Q: The target is protein DJ-1 homolog C (DJ1C) from Arabidopsis thaliana.

Target sequence: KKVLVPIGYGTEEIEAVVLVDVLRRAGADVTVASVEQKLEVEGSSGTRLLADVLISKCADQVYDLVALPGGMPGAVRLRDCEILEKIMKRQAEDKRLYGAISMAPAITLLPWGLLTRKRTTGHPAFFGKLPTFWAVKTNIQISGELTTSRGPGTSFQFALSLAEQLF

Starting antibody Fv: VH: EVQLVQSGAEVKKPGASVKVSCKASGYTFTDYYIHWVRQAPGQGLEWIGGINPDTGNTVYRRKFQGRVTMTADTSTSTVYMELSSLRSEDTAVYYCARDYTEGMDVWGQGTLVTVSS VL: DVQVTQSPSSLSASVGDRVTITCRSSQSLVDSTGDTYLSWYLHKPGKAPQLLIYEVSNRFSGVPDRFSGSGSGTDFTLTISSLQPEDFATYYCMQYIQFPYTFGQGTKVEIK

This is the structural model for those sequences.
Amino acid sequence: KKVLVPIGYGTEEIEAVVLVDVLRRAGADVTVASVEQKLEVEGSSGTRLLADVLISKCADQVYDLVALPGGMPGAVRLRDCEILEKIMKRQAEDKRLYGAISMAPAITLLPWGLLTRKRTTGHPAFFGKLPTFWAVKTNIQISGELTTSRGPGTSFQFALSLAEQLF
Amino acid sequence: EVQLVQSGAEVKKPGASVKVSCKASGYTFTDYYIHWVRQAPGQGLEWIGGINPDTGNTVYRRKFQGRVTMTADTSTSTVYMELSSLRSEDTAVYYCARDYTEGMDVWGQGTLVTVSS
Amino acid sequence: DVQVTQSPSSLSASVGDRVTITCRSSQSLVDSTGDTYLSWYLHKPGKAPQLLIYEVSNRFSGVPDRFSGSGSGTDFTLTISSLQPEDFATYYCMQYIQFPYTFGQGTKVEIK
Repeated sequence: KKVLVPIGYGTEEIEAVVLVDVLRRAGADVTVASVEQKLEVEGSSGTRLLADVLISKCADQVYDLVALPGGMPGAVRLRDCEILEKIMKRQAEDKRLYGAISMAPAITLLPWGLLTRKRTTGHPAFFGKLPTFWAVKTNIQISGELTTSRGPGTSFQFALSLAEQLF
Repeated sequence: EVQLVQSGAEVKKPGASVKVSCKASGYTFTDYYIHWVRQAPGQGLEWIGGINPDTGNTVYRRKFQGRVTMTADTSTSTVYMELSSLRSEDTAVYYCARDYTEGMDVWGQGTLVTVSS
Repeated sequence: DVQVTQSPSSLSASVGDRVTITCRSSQSLVDSTGDTYLSWYLHKPGKAPQLLIYEVSNRFSGVPDRFSGSGSGTDFTLTISSLQPEDFATYYCMQYIQFPYTFGQGTKVEIK
């Protein structure tokens, strides 16, 4: 099972690292891709993260799961990456799994148009930006192929839910 | 089994209010949305609005805005729709229906509301 | 608001006939992921409406395979391949891509 975890400047370290660690321990082939111009990126709390590849190398790959960490401005960096947007839209069109935690549902997925009729949760501070009728306050929310979660405190639950869906 | 059971028929005078209940069973109440749809005699189906029972957030069709209030009581797994300032045109059968990924898949049995002088 | 219009408003048919009902929306019902939000309901007087088809072509659980849906974008079709006695009813399409949800005006299928 192939998994893409994109990261960028200001990515939430807990969310990214827990995703990668849990999914690799479950037996997934996880690629960490930088959306920046270099492999090393600084997370939202100052931790230096080293990606496996640049996102440009992922453009033509097919993933069983694409999982987005949050963080500020990490979620904005992901939102503004055209290559990642294309990967995610293809993921959704092909009915393959994708996920977003914390700020990523509201900041990254919503502008891409990926939340139509999706039952979603997200970071409490950004809850009001989610489509009001559809949003929920669960720790983990599955809506079709999309899984969303709230933040660093639910990172393990999020990653375990994705691993269960993959395997 | 999944069920939505509505309160009984109501007869009201113009200007009054009516409150219809919709009790859910057989599933996790806060996992689904509830919508209200009505059918007046000789007419088609008309969506009134909906509620998210997890948050209490609602959406209403514009023509009912200001006259309709939907609420949810999670302790009893019940949704209510209150329609005020009733007119003869509000005479209809009112249905609740739950909504998720498959559209409106389970419906209540309907509640006839008759508004007459 | 999204409008949906059904054709015909009524039709007469015999048991065993193939019946086709069309639904046209005033704008595309396709989202950015390629999903299309058009559903079909069956309604008999004195009964609750019943979901037949969701997302254009997916039969709801328990719906006989003589019911099928097709279409794309703004033009949709419900087909009953061999009409049965229990199929005489009024049929509605509904768009649910955005609020307010809107139904077609209905198509009454009557016994000839």

A: Every structure and outcome here is computed, so each verdict reflects a predicted interface score and not a measured affinity.

Q: Numbering sequentially along each chain, with H: and L: for the antibody's heavy and light chains and no prefix for the target, what does tyrosine in place of H:Val106 do?

A: The change is computed to be neutral against the starting design. Neither side chain at this CDR-H3 position keeps in contact with the target. Some interactions appear elsewhere, including a salt bridge from H:Asp31 to Arg119 and a hydrogen bond from H:Tyr100 to Ser143, but they bring no overall gain. The starting design stays.

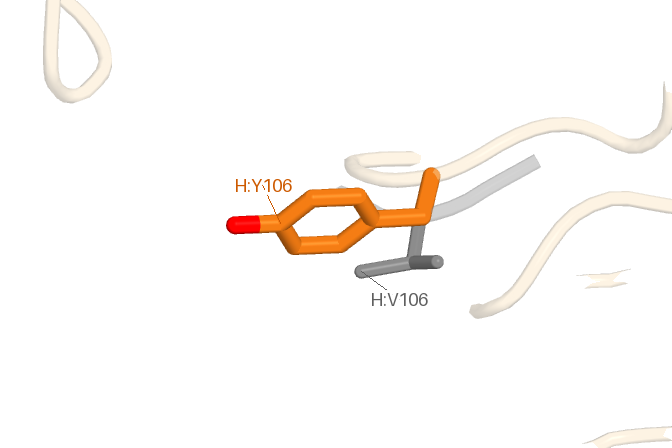
Tyrosine in place of H:Val106, with the old side chain gray and the new one orange; target residues, otherwise blue, are too distant to appear. In every panel, a dashed line is a polar contact in that particular model; the text goes by what most predictions agree on, which may be fewer bonds.

Q: What about phenylalanine in place of H:Met104 together with tyrosine in place of H:Val106?

A: This candidate is level with the start by the score. Both CDR-H3 positions lack a lasting target contact before and after, so the aromatic rings apparently add no useful binding surface. Neither change is kept.

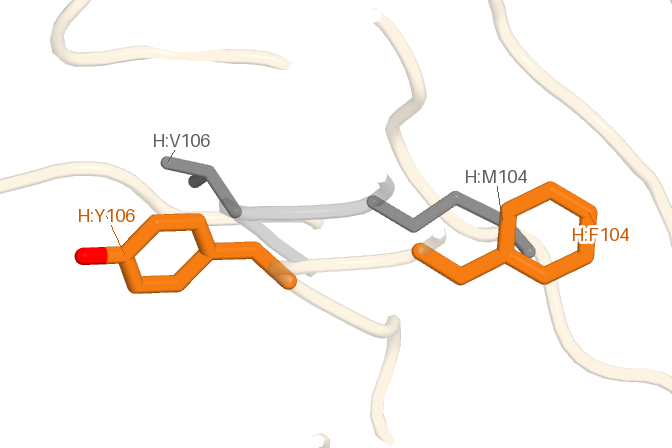
Phenylalanine in place of H:Met104 and tyrosine in place of H:Val106, with no target residue near enough to draw.

Q: And serine in place of L:Thr33, in CDR-L1?

A: Predicted binding is about the same. Threonine rests against the target's Ala92 and Leu114, while serine, which lacks its methyl group, retains only Ala92. That suggests the Leu114 contact contributes little here. Threonine remains.

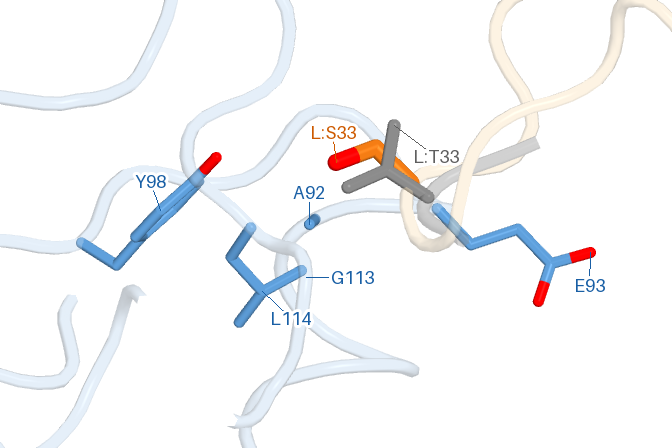
Serine in place of L:Thr33, near the target's Ala92, Glu93 and Leu114.

Q: How does a candidate fare with aspartate in place of H:Thr30, isoleucine in place of H:Val59 and asparagine in place of L:Ser32?

A: It is predicted to improve binding and becomes the best design so far, with all three changes carried forward. In CDR-H1, H:Asp30 keeps threonine's hydrogen bond to Arg119, made through the antibody's backbone. In CDR-H2, H:Ile59 lies against Phe133 as valine does. L:Asn32 preserves serine's hydrogen bond to the Trp112 backbone and still touches Gly113, but gives up the hydrogen bond to that glycine and reaches Lys89.

A negative charge near arginine, more hydrocarbon beside a phenyl ring and a longer polar side chain could each help. Since they arrive together, none can take the credit alone.

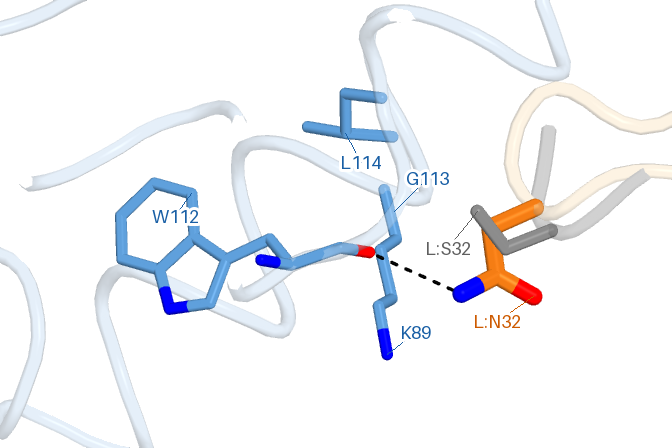
Asparagine in place of L:Ser32, with the target's Lys89, Trp112, Gly113 and Leu114.

Q: From there, what follows from threonine in place of H:Asp30 and proline in place of H:Thr101?

A: The pair is computed to make no real difference and is not adopted. The backbone bond from H:Asp30 to Arg119 survives the return to threonine. In CDR-H3, H:Thr101 has no consistent target contact, whereas H:Pro101 forms a backbone hydrogen bond to Arg117. Its neighbor H:Tyr100 loses its own backbone bond to that arginine, so one bond replaces another. The changes could both be neutral or could offset each other.

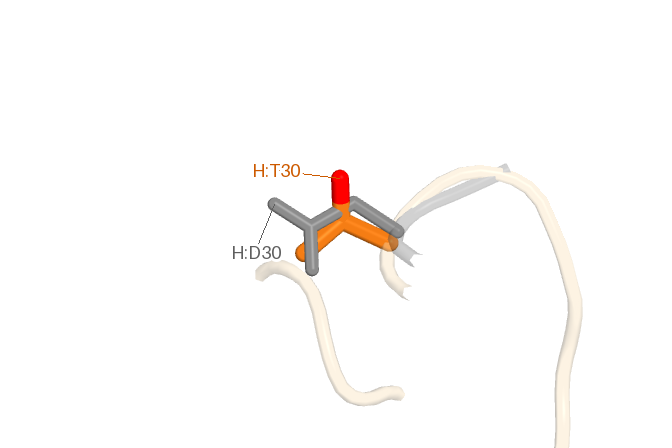
Threonine in place of H:Asp30, with no target residue close enough to show.

Q: Suppose proline in place of H:Thr101 comes with tryptophan in place of L:Phe99?

A: That candidate is slightly superior by the score, and both changes enter the best design so far. The backbone bond to Arg117 again passes from H:Tyr100 to H:Pro101. In CDR-L3, tryptophan meets Phe133 and Trp134, the same aromatic patch that phenylalanine covers. Proline may steady its loop, or the larger ring may bury more surface, but this pairing cannot separate the two.

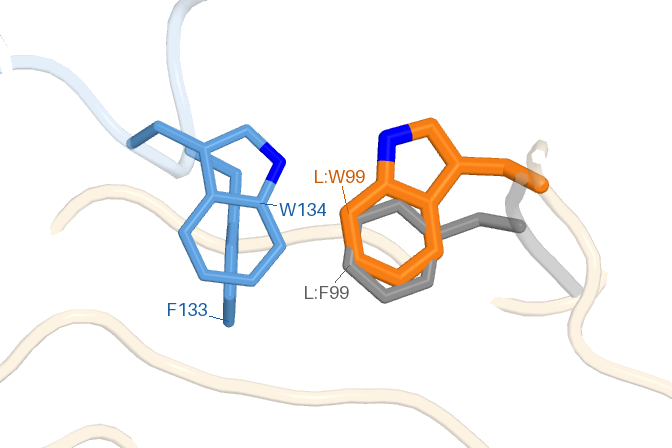
Tryptophan in place of L:Phe99, beside the target's Phe133 and Trp134.

Q: What happens with glutamine in place of H:Gly103?

A: The change is computed to be strongly unfavorable. This CDR-H3 glycine only grazes Arg117, and with glutamine the antibody can no longer be placed reliably on the target, so there are no new contacts to interpret. A side chain may crowd the space around Arg117, or the loop may need a backbone shape that glycine adopts most easily. Glycine is retained.

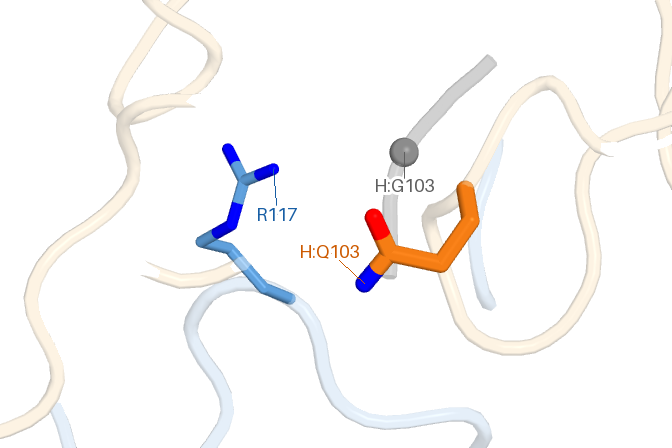
Glutamine in place of H:Gly103, with the target's Arg117.

Q: With H:Pro101 and L:Trp99 now present, how do phenylalanine in place of H:Met104 and tyrosine in place of H:Val106 fare?

A: They leave predicted binding essentially unchanged and are set aside. Even with proline in the loop, neither the old residues nor the new rings engage the target consistently.

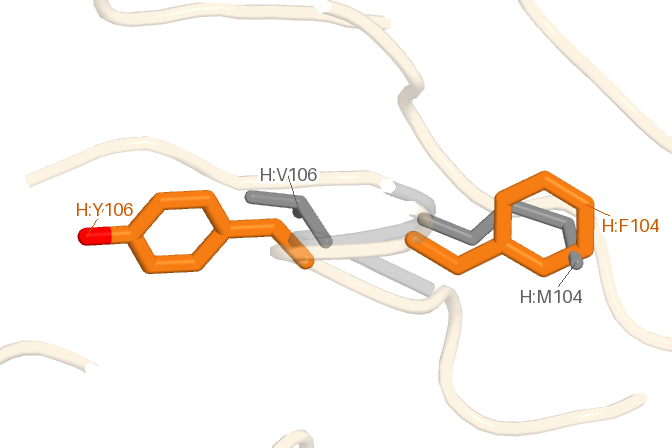
Phenylalanine in place of H:Met104 and tyrosine in place of H:Val106, with no target residue in drawing range.

Q: And tyrosine in place of H:Val106 alone, on this same design?

A: By the score it roughly ties the best design so far, which stands. Like valine, the tyrosine has no stable target partner. The H:Asp31 salt bridge to Arg119 appears, as does a hydrogen bond between the backbones of L:Thr33 and Glu93. Extra modelled contacts evidently need not mean a better design.

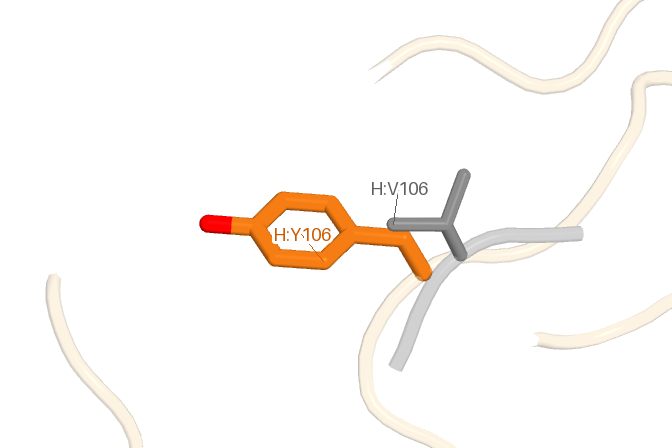
Tyrosine in place of H:Val106, too far from the target for any of its residues to be drawn.

Q: What if methionine in place of H:Ile34 accompanies tyrosine in place of H:Val106?

A: The computed effect is neutral, and neither change is carried forward. H:Ile34 sits in CDR-H1 between H:Tyr33 and H:His35, which both touch Phe133, yet neither changed position holds a target contact before or after. Elsewhere H:Asp31 gains a salt bridge and a backbone hydrogen bond with Arg119, and H:Asn57 bonds to the Thr132 backbone, without net benefit.

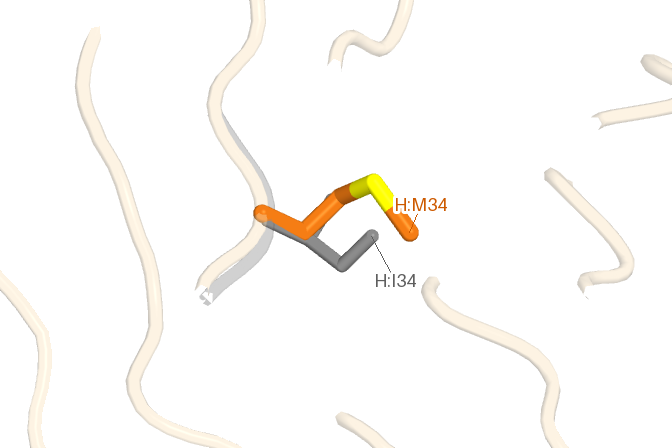
Methionine in place of H:Ile34, with no target residue near enough to appear.

Q: How about threonine in place of H:Asp30, phenylalanine in place of H:Met104 and tyrosine in place of H:Val106?

A: This combination is predicted to impair binding and is dropped. H:Thr30 keeps the backbone bond to Arg119, and the two rings still find no steady partner. H:Asp31 and H:Asn57 make the same gains as in the previous candidate, but H:Pro101 loses its bond to Arg117 and L:Tyr37 loses contact with Thr116.

The two aromatic changes alone are neutral on this design, which points to the removal of aspartate, at least in their company. Its charge may suit the region around Arg119. The earlier return to threonine is neutral alongside the new proline, however, so any cost is either masked there or depends on context.

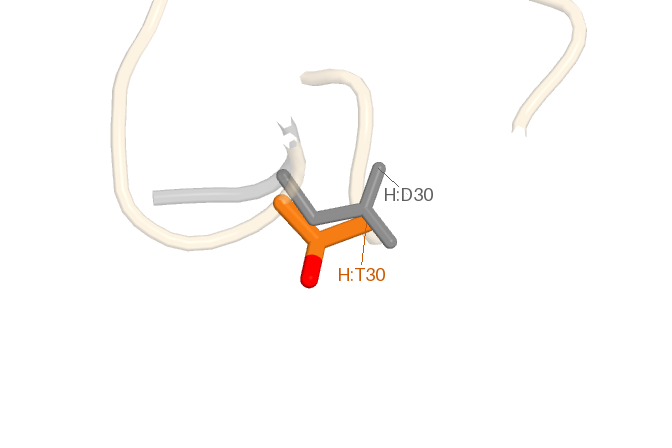
Threonine in place of H:Asp30, without any target residue close enough to draw.

Q: What comes of methionine in place of H:Ile34 with phenylalanine in place of L:Trp99?

A: The pair is computed to be slightly favorable and gives the new best design so far. The restored L:Phe99 touches Phe133 and Trp134 just as tryptophan does, and H:Met34, like isoleucine, makes no persistent target contact. The H:Asp31 salt bridge to Arg119 appears, but it also turns up in candidates that gain nothing, so the contacts do not explain this result. Each ring at L:99 features in a slightly better pair, leaving no clear preference between them.

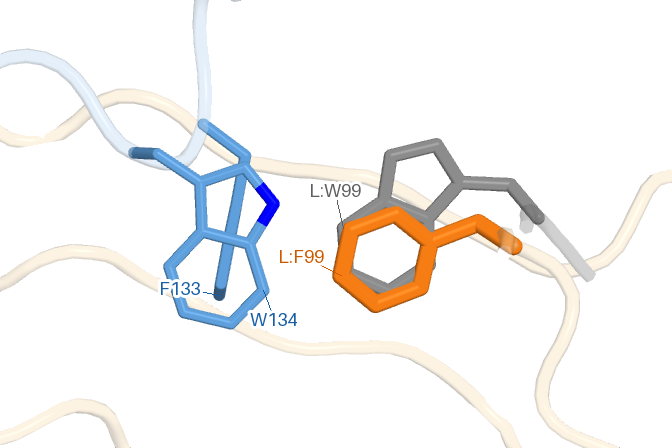
Phenylalanine in place of L:Trp99, next to the target's Phe133 and Trp134.

Q: In CDR-H2, what do valine in place of H:Gly50 and glutamine in place of H:Asp54 do?

A: The candidate is far inferior by the score, and neither change is kept. Beforehand, H:Gly50 just brushes Phe133, while H:Asp54 sits against Val136 and hydrogen bonds to the Lys137 backbone. Afterwards, the prediction yields no trustworthy arrangement of the complex. Branched valine may crowd Phe133, or the longer, uncharged glutamine may spoil the fit at Lys137. Either or both could be responsible.

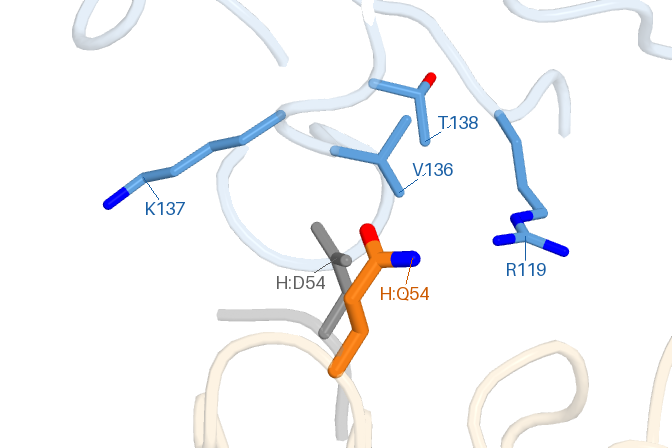
Glutamine in place of H:Asp54, with the target's Arg119, Val136, Lys137 and Thr138.

Q: On the design carrying H:Met34 and L:Phe99, what about phenylalanine in place of H:Met104 and tyrosine in place of H:Val106?

A: No appreciable shift in binding is predicted. Both positions again lack a sustained target contact with either side chain, and the best design so far is unchanged.

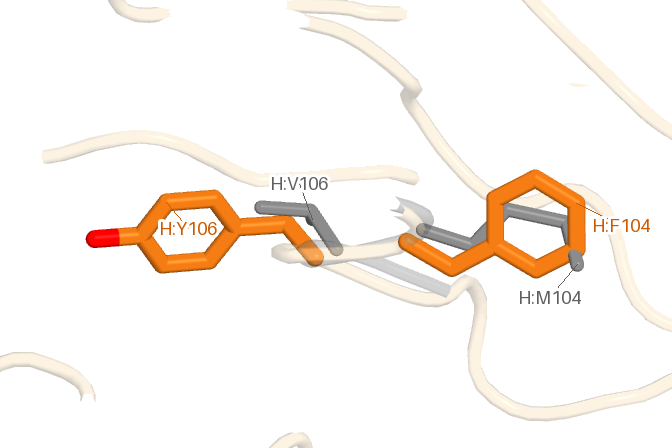
Phenylalanine in place of H:Met104 and tyrosine in place of H:Val106, with the target too distant to show.

Q: Which design is best overall?

A: It has aspartate in place of H:Thr30, methionine in place of H:Ile34, isoleucine in place of H:Val59, proline in place of H:Thr101 and asparagine in place of L:Ser32. It is far superior to the start by the score, and its interface is predicted with confidence.

Final sequence: VH: EVQLVQSGAEVKKPGASVKVSCKASGYTFDDYYMHWVRQAPGQGLEWIGGINPDTGNTIYRRKFQGRVTMTADTSTSTVYMELSSLRSEDTAVYYCARDYPEGMDVWGQGTLVTVSS VL: DVQVTQSPSSLSASVGDRVTITCRSSQSLVDNTGDTYLSWYLHKPGKAPQLLIYEVSNRFSGVPDRFSGSGSGTDFTLTISSLQPEDFATYYCMQYIQFPYTFGQGTKVEIK

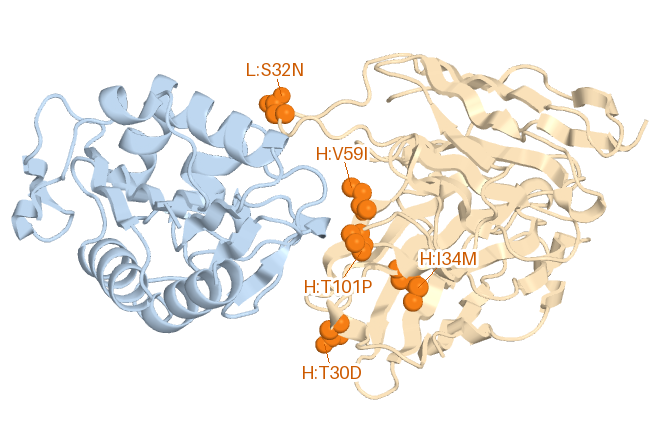
The whole final complex, with the target pale blue, the antibody pale orange and the side chains that differ from the start as orange spheres.

Q: What does this target want from a binder?

A: The predictions favor acidic and tyrosine side chains around two target arginines. Arg117 forms a salt bridge with H:Asp99, hydrogen bonds to L:Tyr101 and the H:Pro101 backbone, and lies against L:Tyr37 and L:Tyr96. Arg119 meets H:Asp31, H:Tyr33, H:Tyr100 and the backbone of H:Asp30, where aspartate seems preferable to threonine in at least one setting.

They also favor aromatic and hydrophobic cover for the patch formed by Phe133 and Trp134, supplied by H:Tyr33, H:His35, H:Ile59 and either phenylalanine or tryptophan at L:99. Polar side chains complete the modelled interface: L:Asn32 and H:Asn52 bond to target backbone, as does H:Asp54, and L:Asp35 pairs with Lys95. Many of these residues are never varied, so their importance is inferred from contacts alone.

Aromatic rings at H:104 and H:106 offer no predicted gain. The clearest things to avoid are glutamine in place of H:Gly103 and the combination of valine in place of H:Gly50 with glutamine in place of H:Asp54. Both candidates enlarge a glycine that hardly touches the target, which suggests that such positions are best left small.